Substitutions in a minibinder against a glycosyl transferase family 28 protein

The target was a glycosyl transferase family 28 C-terminal domain-containing protein from Flavobacteriaceae.

Target sequence: MHVFYAHGGGLGHLTRISKLIKILEIPVNDVLIITPSTFTKYFKSYTFVKILWNETVAEWSNTIKNTIESYTITTFYVDTFPFGIKGELSSVYTAFPKLEYVYVSRVLKWQNYLDAIPVKTAIKFSKTIILEIMYDEHMIWIKNNSKKIKQIMLQNKQVSSISFHDKPYILIVHSGGKEDVLKICNRASNDYHNKPEIVMVVFTQVDINIKDSRILLHKDIYPVSQYFEHAEKIYTAAGFNSIQELQSYNDKHVVIPLNKLYDDQFFRYENRLKNDRLQ

Starting binder sequence: MDDDIDFEEYGLDDDDRTYALVFRDILRRAKRAGPGAARAFARRFVALLAGNPDVSLGILDALLDFMDRNGIDDPEARAAIERMRARRRRSLRR

Co-folded model of the target and the binder:
């Protein structure tokens, strides 16, 4: 059994993990994901163990330990947060020191994260998978706490492109929250204030009311990458998956980086801009 | 002790829930350390949120309610939270 611990995220965490599982060629029946996410309905082929956001650190740790004891574990994958979101993995590492732990790393405001963790049990990952350019101090920690380091570029599937609408349209893609979706929609409405005939297709997982008659809101459509090719413009935040999935669409991708506690969308977007200029 | 945040009552998404977890844990530790420490931690958390123009109205409302339920009386922190609410509302109207 390959166990993925994914706490602290929404649809984007599951999307990233699913792409990694496919690249690692792990059979679907050998995958178990521990997550608080409500978006598991888009990934029904995997086994899920649910945790709740309002549970204690001890309750999260106990669920993880019970899962480890209930299965023959080949590899335990730790997504994003090497000690868990609040340190819940520290007692897991102490209880099961012989497991193969793999760290799946992405951009993380490293000092902000470390300041929130009360106990940092020593851990040496058998491997760390790096998915993007990281902070220097986070990379130093990875090098000191990993036996192997592997960089993986998540690949976009070649999918048949489909036009979502008969008229010219733009896409606005953001899963939530409501206020962030509104922010991105307002930017698109302002950019297109002189285009009354444009269709604005919004793909989201939240219920919102938008006062622009050009907007067509579509809740709970996933995935949406087949609609990118025929869109005139594509509006997103600078989340990991949005930046990764839209790599080949730079000329029509409008990016609105959002401030987050642990994720750094501005750092990620600046690195994309730097890399584009070098090519 | 009523130091939980009802994530469903305030409509908190996953990013908001991460903020709420950090706040709850900091305040639990601060309350055990005494009322002066609780005020200092609340002010540090408000300063953290003030550096984030994208903090949701839901998390700001949950923070005010939590301060009320736990007897955290800090007029400067309340004023800062109200300024953040006003700034966020202006941002959403544009």
């Amino acid at each position: 059994m390959h166990v993925f611990y994914a706490h602290g995220g929404g649809l984007g965490h599951l999307t990233r993990i699913s792409k990694l599982i496919k690249i690692l060629e792990i059979p679907v029946n050998d995958v178990l994901i521990i997550t608080p996410s409500t978006f598991t309905k888009y990934f029904k082929s995997y086994t899920f163990v649910k945790i709740l956001w309002n549970e204690t650190v001890a309750e999260w740790s106990n669920t993880i330990k019970n899962t480890i004891e209930s299965y023959t574990i080949t590899t335990f994958y730790v997504d994003t947060f090497p000690f868990g979101i609040k340190g819940e993995l520290s007692s897991v590492y102490t209880a099961f020191p012989k497991l193969e732990y793999v760290y799946v790393s992405r951009v993380l405001k490293w000092q902000n994260y470390l300041d929130a963790i009360p106990v940092k049990t020593a851990i040496k990952f058998s491997k760390t998978i790096i998915l993007e350019i990281m902070y220097d101090e986070h990379m130093i920690w990875i090098k000191n706490n990993s036996k192997k380091i592997k960089q993986i570029m998540l690949q976009n599937k070649q999918v048949s492109s489909i036009s979502f609408h008969d008229k010219p349209y733009i896409l606005i893609v953001h899963s939530g929250g409501k206020e962030d979706v509104l922010k991105i929609c307002n930017r698109a409405s302002n950019d297109y204030h002189n285009k009354p005939e444009i269709v604005m297709v919004v793909f989201t997982q939240v219920d919102i009311n938008i006062k622009d008659s050009r907007i067509l809101l579509h809740k709970d459509i996933y995935p949406v990458s087949q609609y990118f090719e025929h869109a005139e413009k594509i509006y997103t935040a600078a989340g990991f998956n949005s930046i990764q999935e839209l790599q080949s669409y730079n000329d029509k991708h409008v990016v609105i980086p959002l401030n987050k506690l642990y994720d750094d969308q501005f750092f990620r977007y600046e690195n994309r801009l730097k890399n584009d200029r070098l090519q | 002790m009523d130091d939980d945040i009802d994530f469903e009552e305030y409509g908190l998404d996953d990013d908001d829930r991460t903020y709420a977890l950090v706040f709850r844990d900091i305040l639990r530790r601060a309350k055990r350390a005494g009322p002066g420490a609780a005020r200092a931690f609340a002010r540090r958390f408000v300063a953290l949120l003030a550096g984030n123009p994208d903090v949701s109205l839901g998390i700001l409302d949950a923070l005010l309610d939590f301060m009320d339920r736990n007897g955290i009386d800090d007029p400067e922190a309340r004023a800062a939270i109200e300024r953040m609410r006003a700034r966020r509302r202006r941002s959403l109207r544009r």

All complexes were predicted, and effects on binding were judged from these computed interfaces rather than measured.

1. The binder substitution Asn52Gln was predicted to bind worse than the starting design. Asn52, in a loop, had lain against target Asn259 and hydrogen-bonded to its backbone. An extra methylene may have carried the amide past this partner, but the mutant could not be placed reliably on the target. The starting design remained the parent sequence.

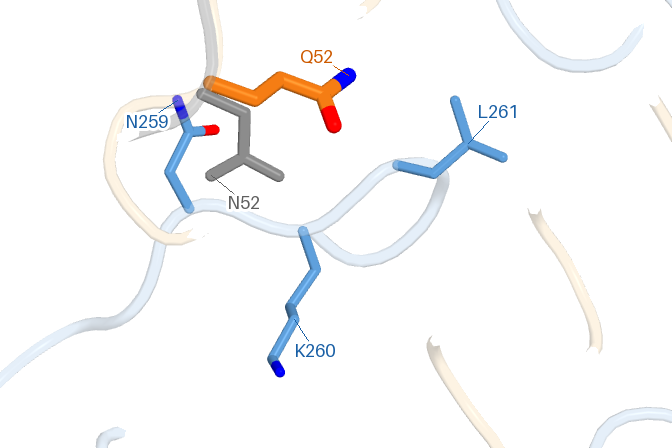
Asn52Gln beside target Asn259, Lys260 and Leu261, with the old side chain gray, the new one orange and target residues blue. Only one of the repeated predictions is pictured each time, with dashes for its possible hydrogen bonds; the text follows the consensus of the predictions, so the two can differ.

2. With Thr18Asn and Arg88Ile together, the modelled interface deteriorated sharply. Thr18 in helix 1 had touched target Ile85 and Tyr262, while Arg88 in helix 4 had formed salt bridges with target Glu179 and Asp180. No dependable binding arrangement emerged, and the pair was dropped. Losing either the threonine methyl group or the positive charge could have been responsible.

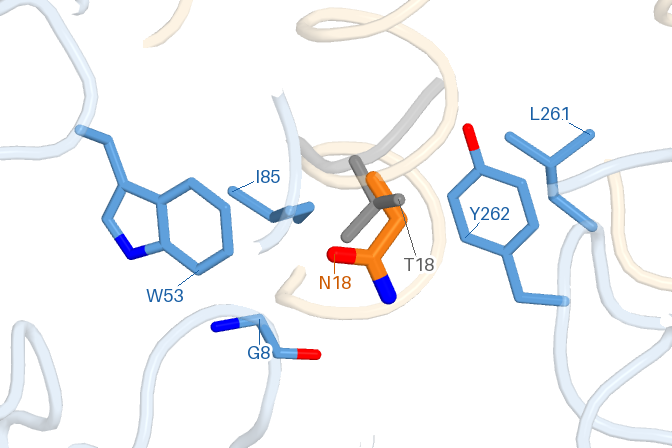
Thr18Asn, overlaid on the parent's pose, near target Ile85, Leu261 and Tyr262.

3. The mutant carrying Asp13Glu and Leu48Tyr was predicted to bind far worse and was discarded. Loop residue Asp13 had hydrogen-bonded to the backbone of target Gly177, close to the like-charged Asp180, and Leu48 in helix 2 had rested on target Leu261. Both replacements were larger and might have crowded these sites, although the mutant's position was too uncertain to tell.

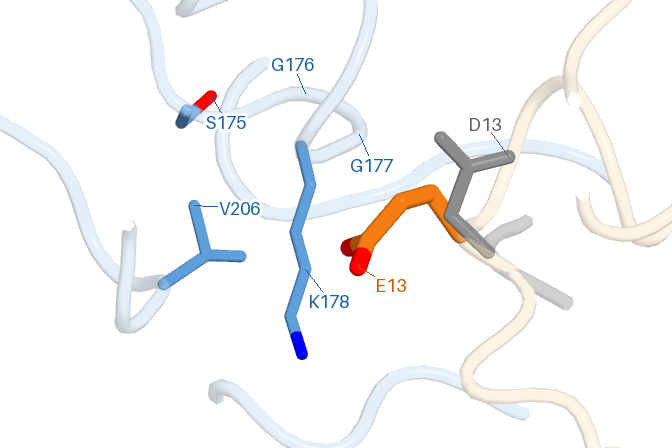
Asp13Glu beside target Ser175, Gly176 and Gly177.

4. Tyr19Phe made the modelled interface deteriorate and was not kept. From helix 1, Tyr19 had both packed against target Leu261 and hydrogen-bonded to its backbone. Phenylalanine retained the ring but lacked the hydroxyl, suggesting that the polar contact mattered. The prediction left the new contacts unresolved.

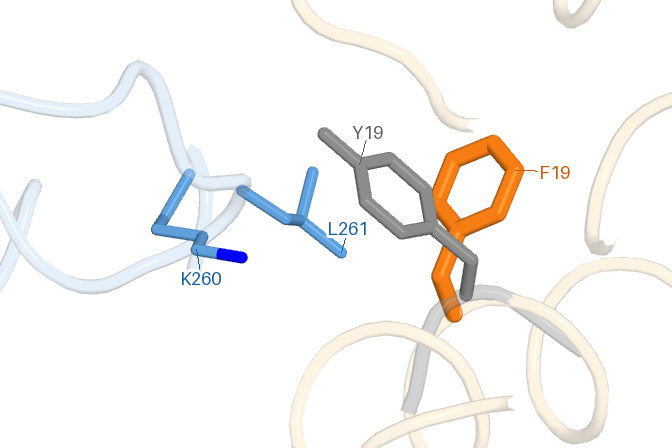
Tyr19Phe with target Lys260 and Leu261.

5. Predicted binding was much worse after Asp25Leu and Leu48Ile, and neither was retained. Asp25 in helix 1 had formed a salt bridge with target Lys86, which leucine could not replace. Isoleucine branches nearer the backbone than Leu48 and may have fitted target Leu261 less well. The complex was poorly defined, and the two effects could not be separated.

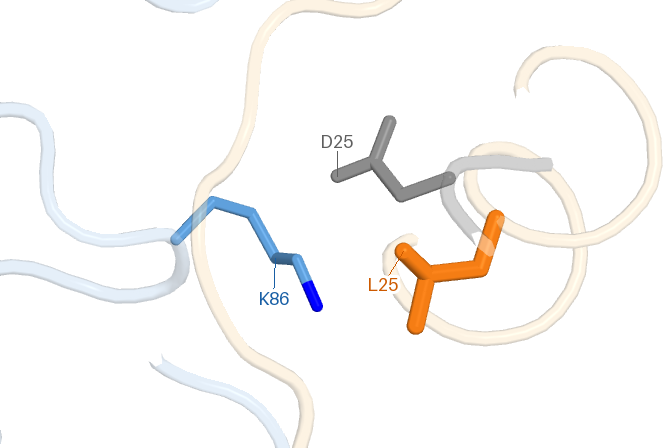
Asp25Leu, superimposed on the parent's pose, beside target Lys86.

6. Leu92Asn alone caused a large deterioration of the modelled interface and was set aside. Leu92 in helix 4 had leaned on target Glu179 and hydrogen-bonded through its own backbone to target Asn186. Since asparagine could in principle keep that bond, lost nonpolar packing was the likelier cause, though no trustworthy structure confirmed it.

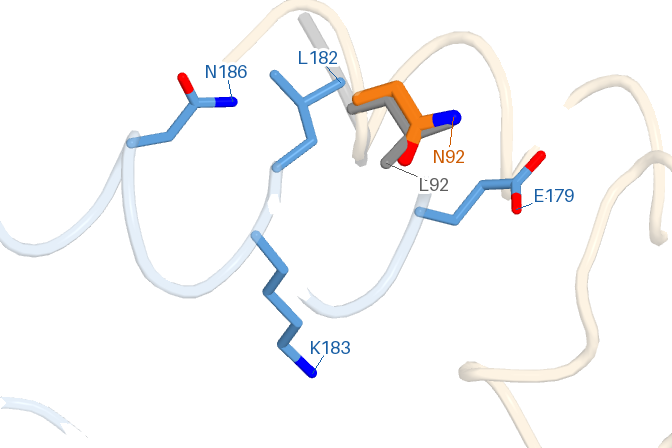
Leu92Asn among target Glu179, Leu182, Lys183 and Asn186.

7. Combining Ser56Arg with Leu92Tyr gave a mutant predicted to bind far worse. Loop residue Ser56 had only grazed target Glu179, the residue against which Leu92 rested. Arginine offered a complementary charge and tyrosine a broad packing surface, yet the binder found no convincing placement. Either side chain may have been too bulky, and the parent sequence stood.

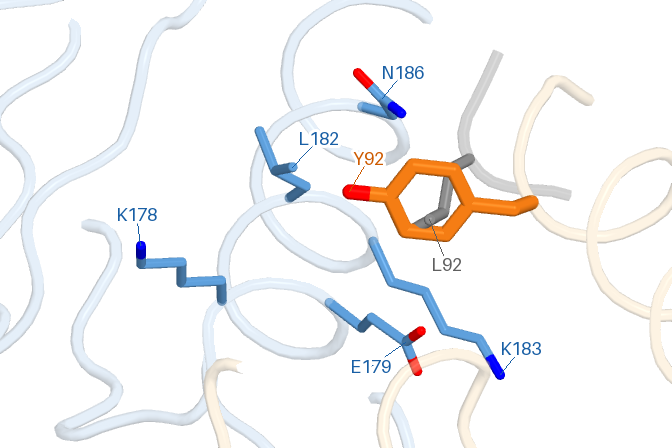
Leu92Tyr near target Glu179, Leu182 and Asn186.

8. With Phe7Tyr and Tyr19Glu together, the modelled interface improved greatly, and this mutant became the parent sequence. Tyr7, in a loop, kept phenylalanine's packing against target Trp53 and Asn54. Glu19 still lay against target Leu261 and hydrogen-bonded to its backbone, so neither contact required a ring. Elsewhere, binder Thr18 gained packing and a hydrogen bond with the backbone of target Gly8, and binder Asp15 no longer sat near the like charge of target Asp180. Binder Asn52 and Asp54 lost packing against target Asn259 and Leu258, respectively. Helix 1 may have settled more favorably, but this mutant alone could not show which substitution was responsible.

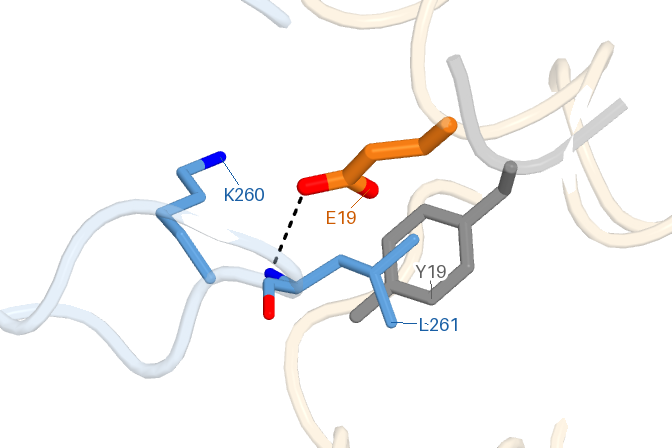
Tyr19Glu with target Lys260 and Leu261.

9. Arg17Trp with Leu21Ala was predicted to bind much worse than the new parent sequence and was rejected. Both original residues had reached from helix 1 to target Trp53, whose flat ring suits long aliphatic side chains. A bulky indole at 17 or a gap at 21 could have spoiled that fit, but the mutant's contacts could not be assigned reliably.

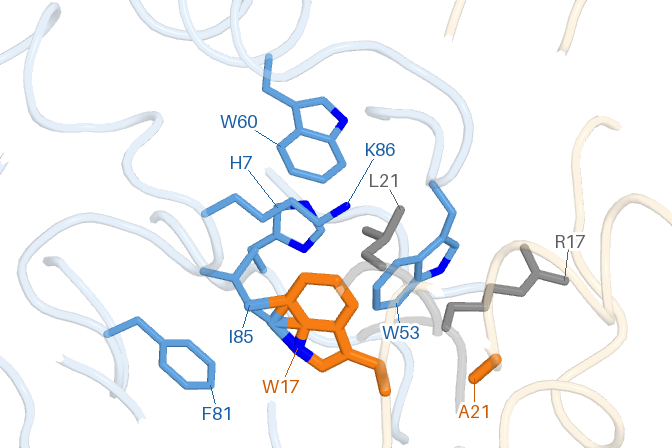
Arg17Trp and Leu21Ala near target Trp53, Trp60, Ile85 and Lys86.

10. The reversion Tyr7Phe, together with Asn52Gln, improved the modelled interface, and both were carried forward. Phe7 still touched target Trp53 and Asn54. Asn52 had by now only packed against target Leu261, whereas the longer Gln52 also hydrogen-bonded to its backbone. Binder Asp14 exchanged contact with target Gly9 for packing against Phe39 and a hydrogen bond to the Thr38 backbone, and binder Asp54 regained target Leu258. This sequence differed from mutant 1 only in having Glu19, so glutamate was clearly favored over tyrosine alongside Gln52. The value of glutamine's reach probably depended on that neighbor at Leu261.

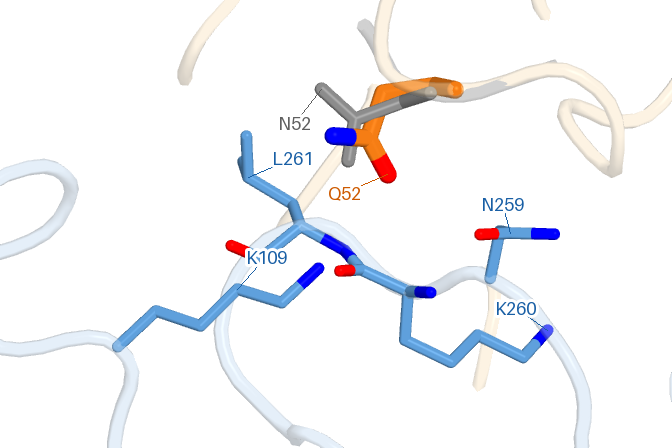
Asn52Gln with target Lys109, Asn259, Lys260 and Leu261.

11. Asp14Val and Pro53Tyr brought a marked deterioration of the modelled interface and were not adopted. Asp14 in helix 1 had hydrogen-bonded to target Ser37, Trp53 and the Thr38 backbone, while valine merely touched Gly9 and Phe39. In the binder's loop, Tyr53 kept proline's contact with target Asn259 and added Lys260 and Leu261. Binder Asp16 gained a salt bridge to target Lys260 but approached the like-charged Asp180, and binder residues 4, 5 and 7 lost hold of target Asn54. The added contacts apparently could not repay the lost hydrogen bonds, although neither substitution was tested alone.

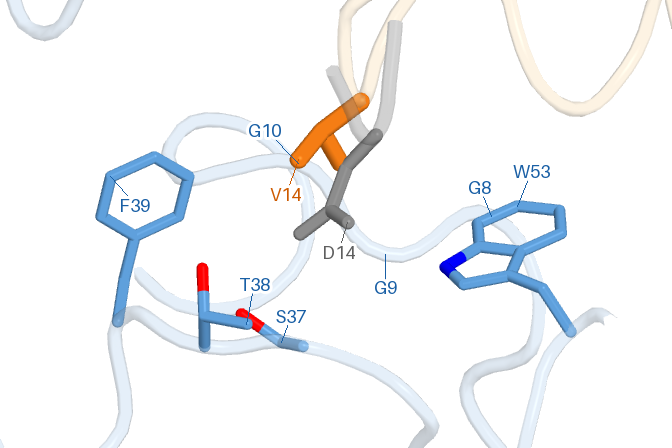
Asp14Val among target Gly9, Ser37, Thr38, Phe39 and Trp53.

12. The Arg17Ile mutant was predicted to bind far worse, leaving the parent sequence unchanged. Arg17 had lain against target Trp53, and a short, branched side chain may have covered the ring less well than arginine's flexible chain and flat, charged tip. How this mutant sat on the target remained uncertain.

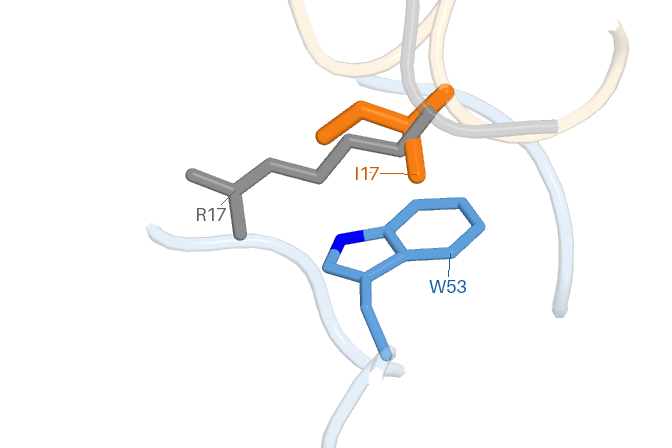
Arg17Ile beside target Trp53.

13. Asp4Tyr was predicted to bind better and entered the parent sequence. Both side chains, in the binder's N-terminal loop, packed against target Asn54. The ring may have offered a broader surface, but the unchanged contacts did not explain the gain.

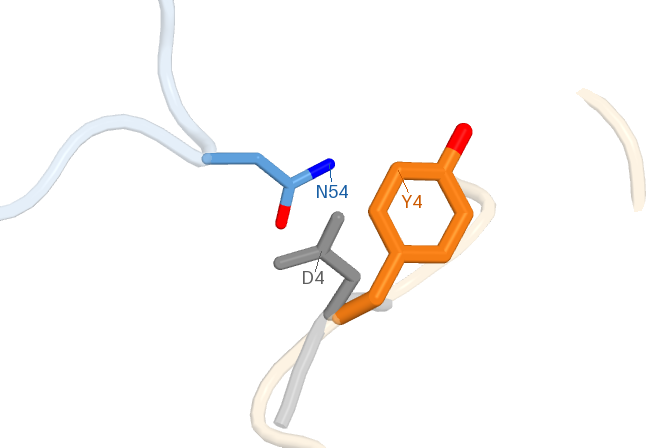
Asp4Tyr beside target Asn54.

14. When Arg17Ile was paired with Gln52His, the modelled interface deteriorated, and the parent sequence was retained. Here Ile17 did reach target Trp53. His52 touched target Lys260 and Leu261, but hydrogen-bonded to the backbone of Asn259 instead of Leu261. Binder Phe23 and Leu48 gained contacts with target Leu261 and Asn112, respectively, while binder Asp54 lost target Leu258. The setback was smaller than in mutant 12, so His52 or Tyr4 may have softened the cost of isoleucine.

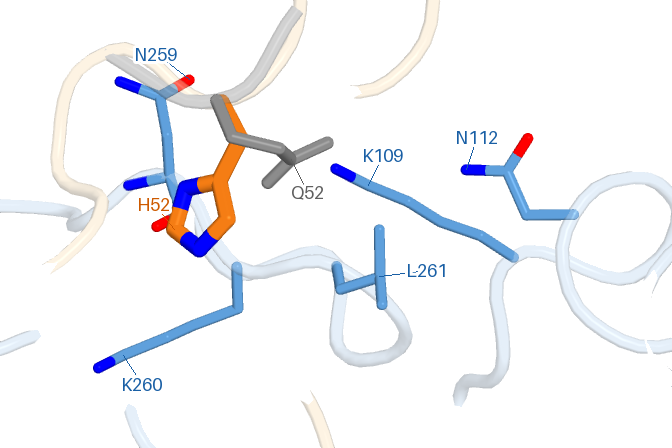
Gln52His near target Asn112, Asn259, Lys260 and Leu261.

The best design was mutant 13, which carried Asp4Tyr, Tyr19Glu and Asn52Gln. Its complex was modelled with confidence, and it was predicted to bind far better than the starting design.

Final binder sequence: MDDYIDFEEYGLDDDDRTEALVFRDILRRAKRAGPGAARAFARRFVALLAGQPDVSLGILDALLDFMDRNGIDDPEARAAIERMRARRRRSLRR

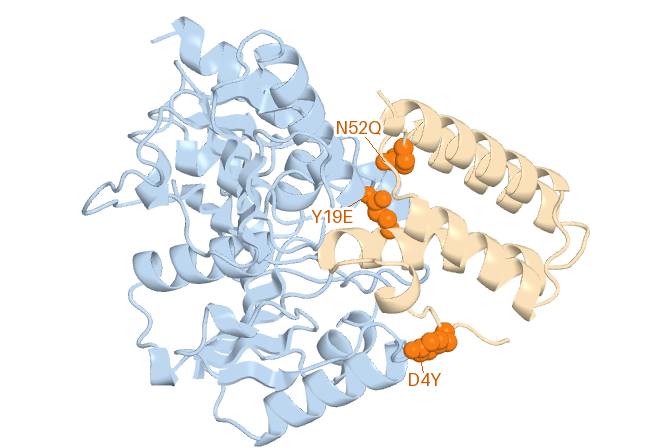
The whole final complex, with the target pale blue, the binder pale orange and side chains differing from the start as orange spheres.

The predictions favored a binder that covered target Trp53 and Asn54, with aromatic residues at binder positions 4 and 7, arginine at 17 and leucine at 21. They also favored polar side chains able to reach the target's backbone: Asp13 at Gly177, Asp14 at Thr38, Thr18 at Gly8, and Glu19 with Gln52 at Leu261. The best model kept binder Leu48 against target Leu261 and binder Leu92 against target Glu179 and Leu182. Salt bridges joined binder Asp25 and the unvaried Asp54 to target Lys86 and Lys183, respectively.

The clearest choices to avoid were phenylalanine at 19, isoleucine at 17, asparagine at 92, and glutamine at 52 while Tyr19 remained. Removing the charge at 14, 25 or 88, shrinking Leu21 and replacing Leu48 were also disfavored in the predictions, though only on the evidence of paired substitutions.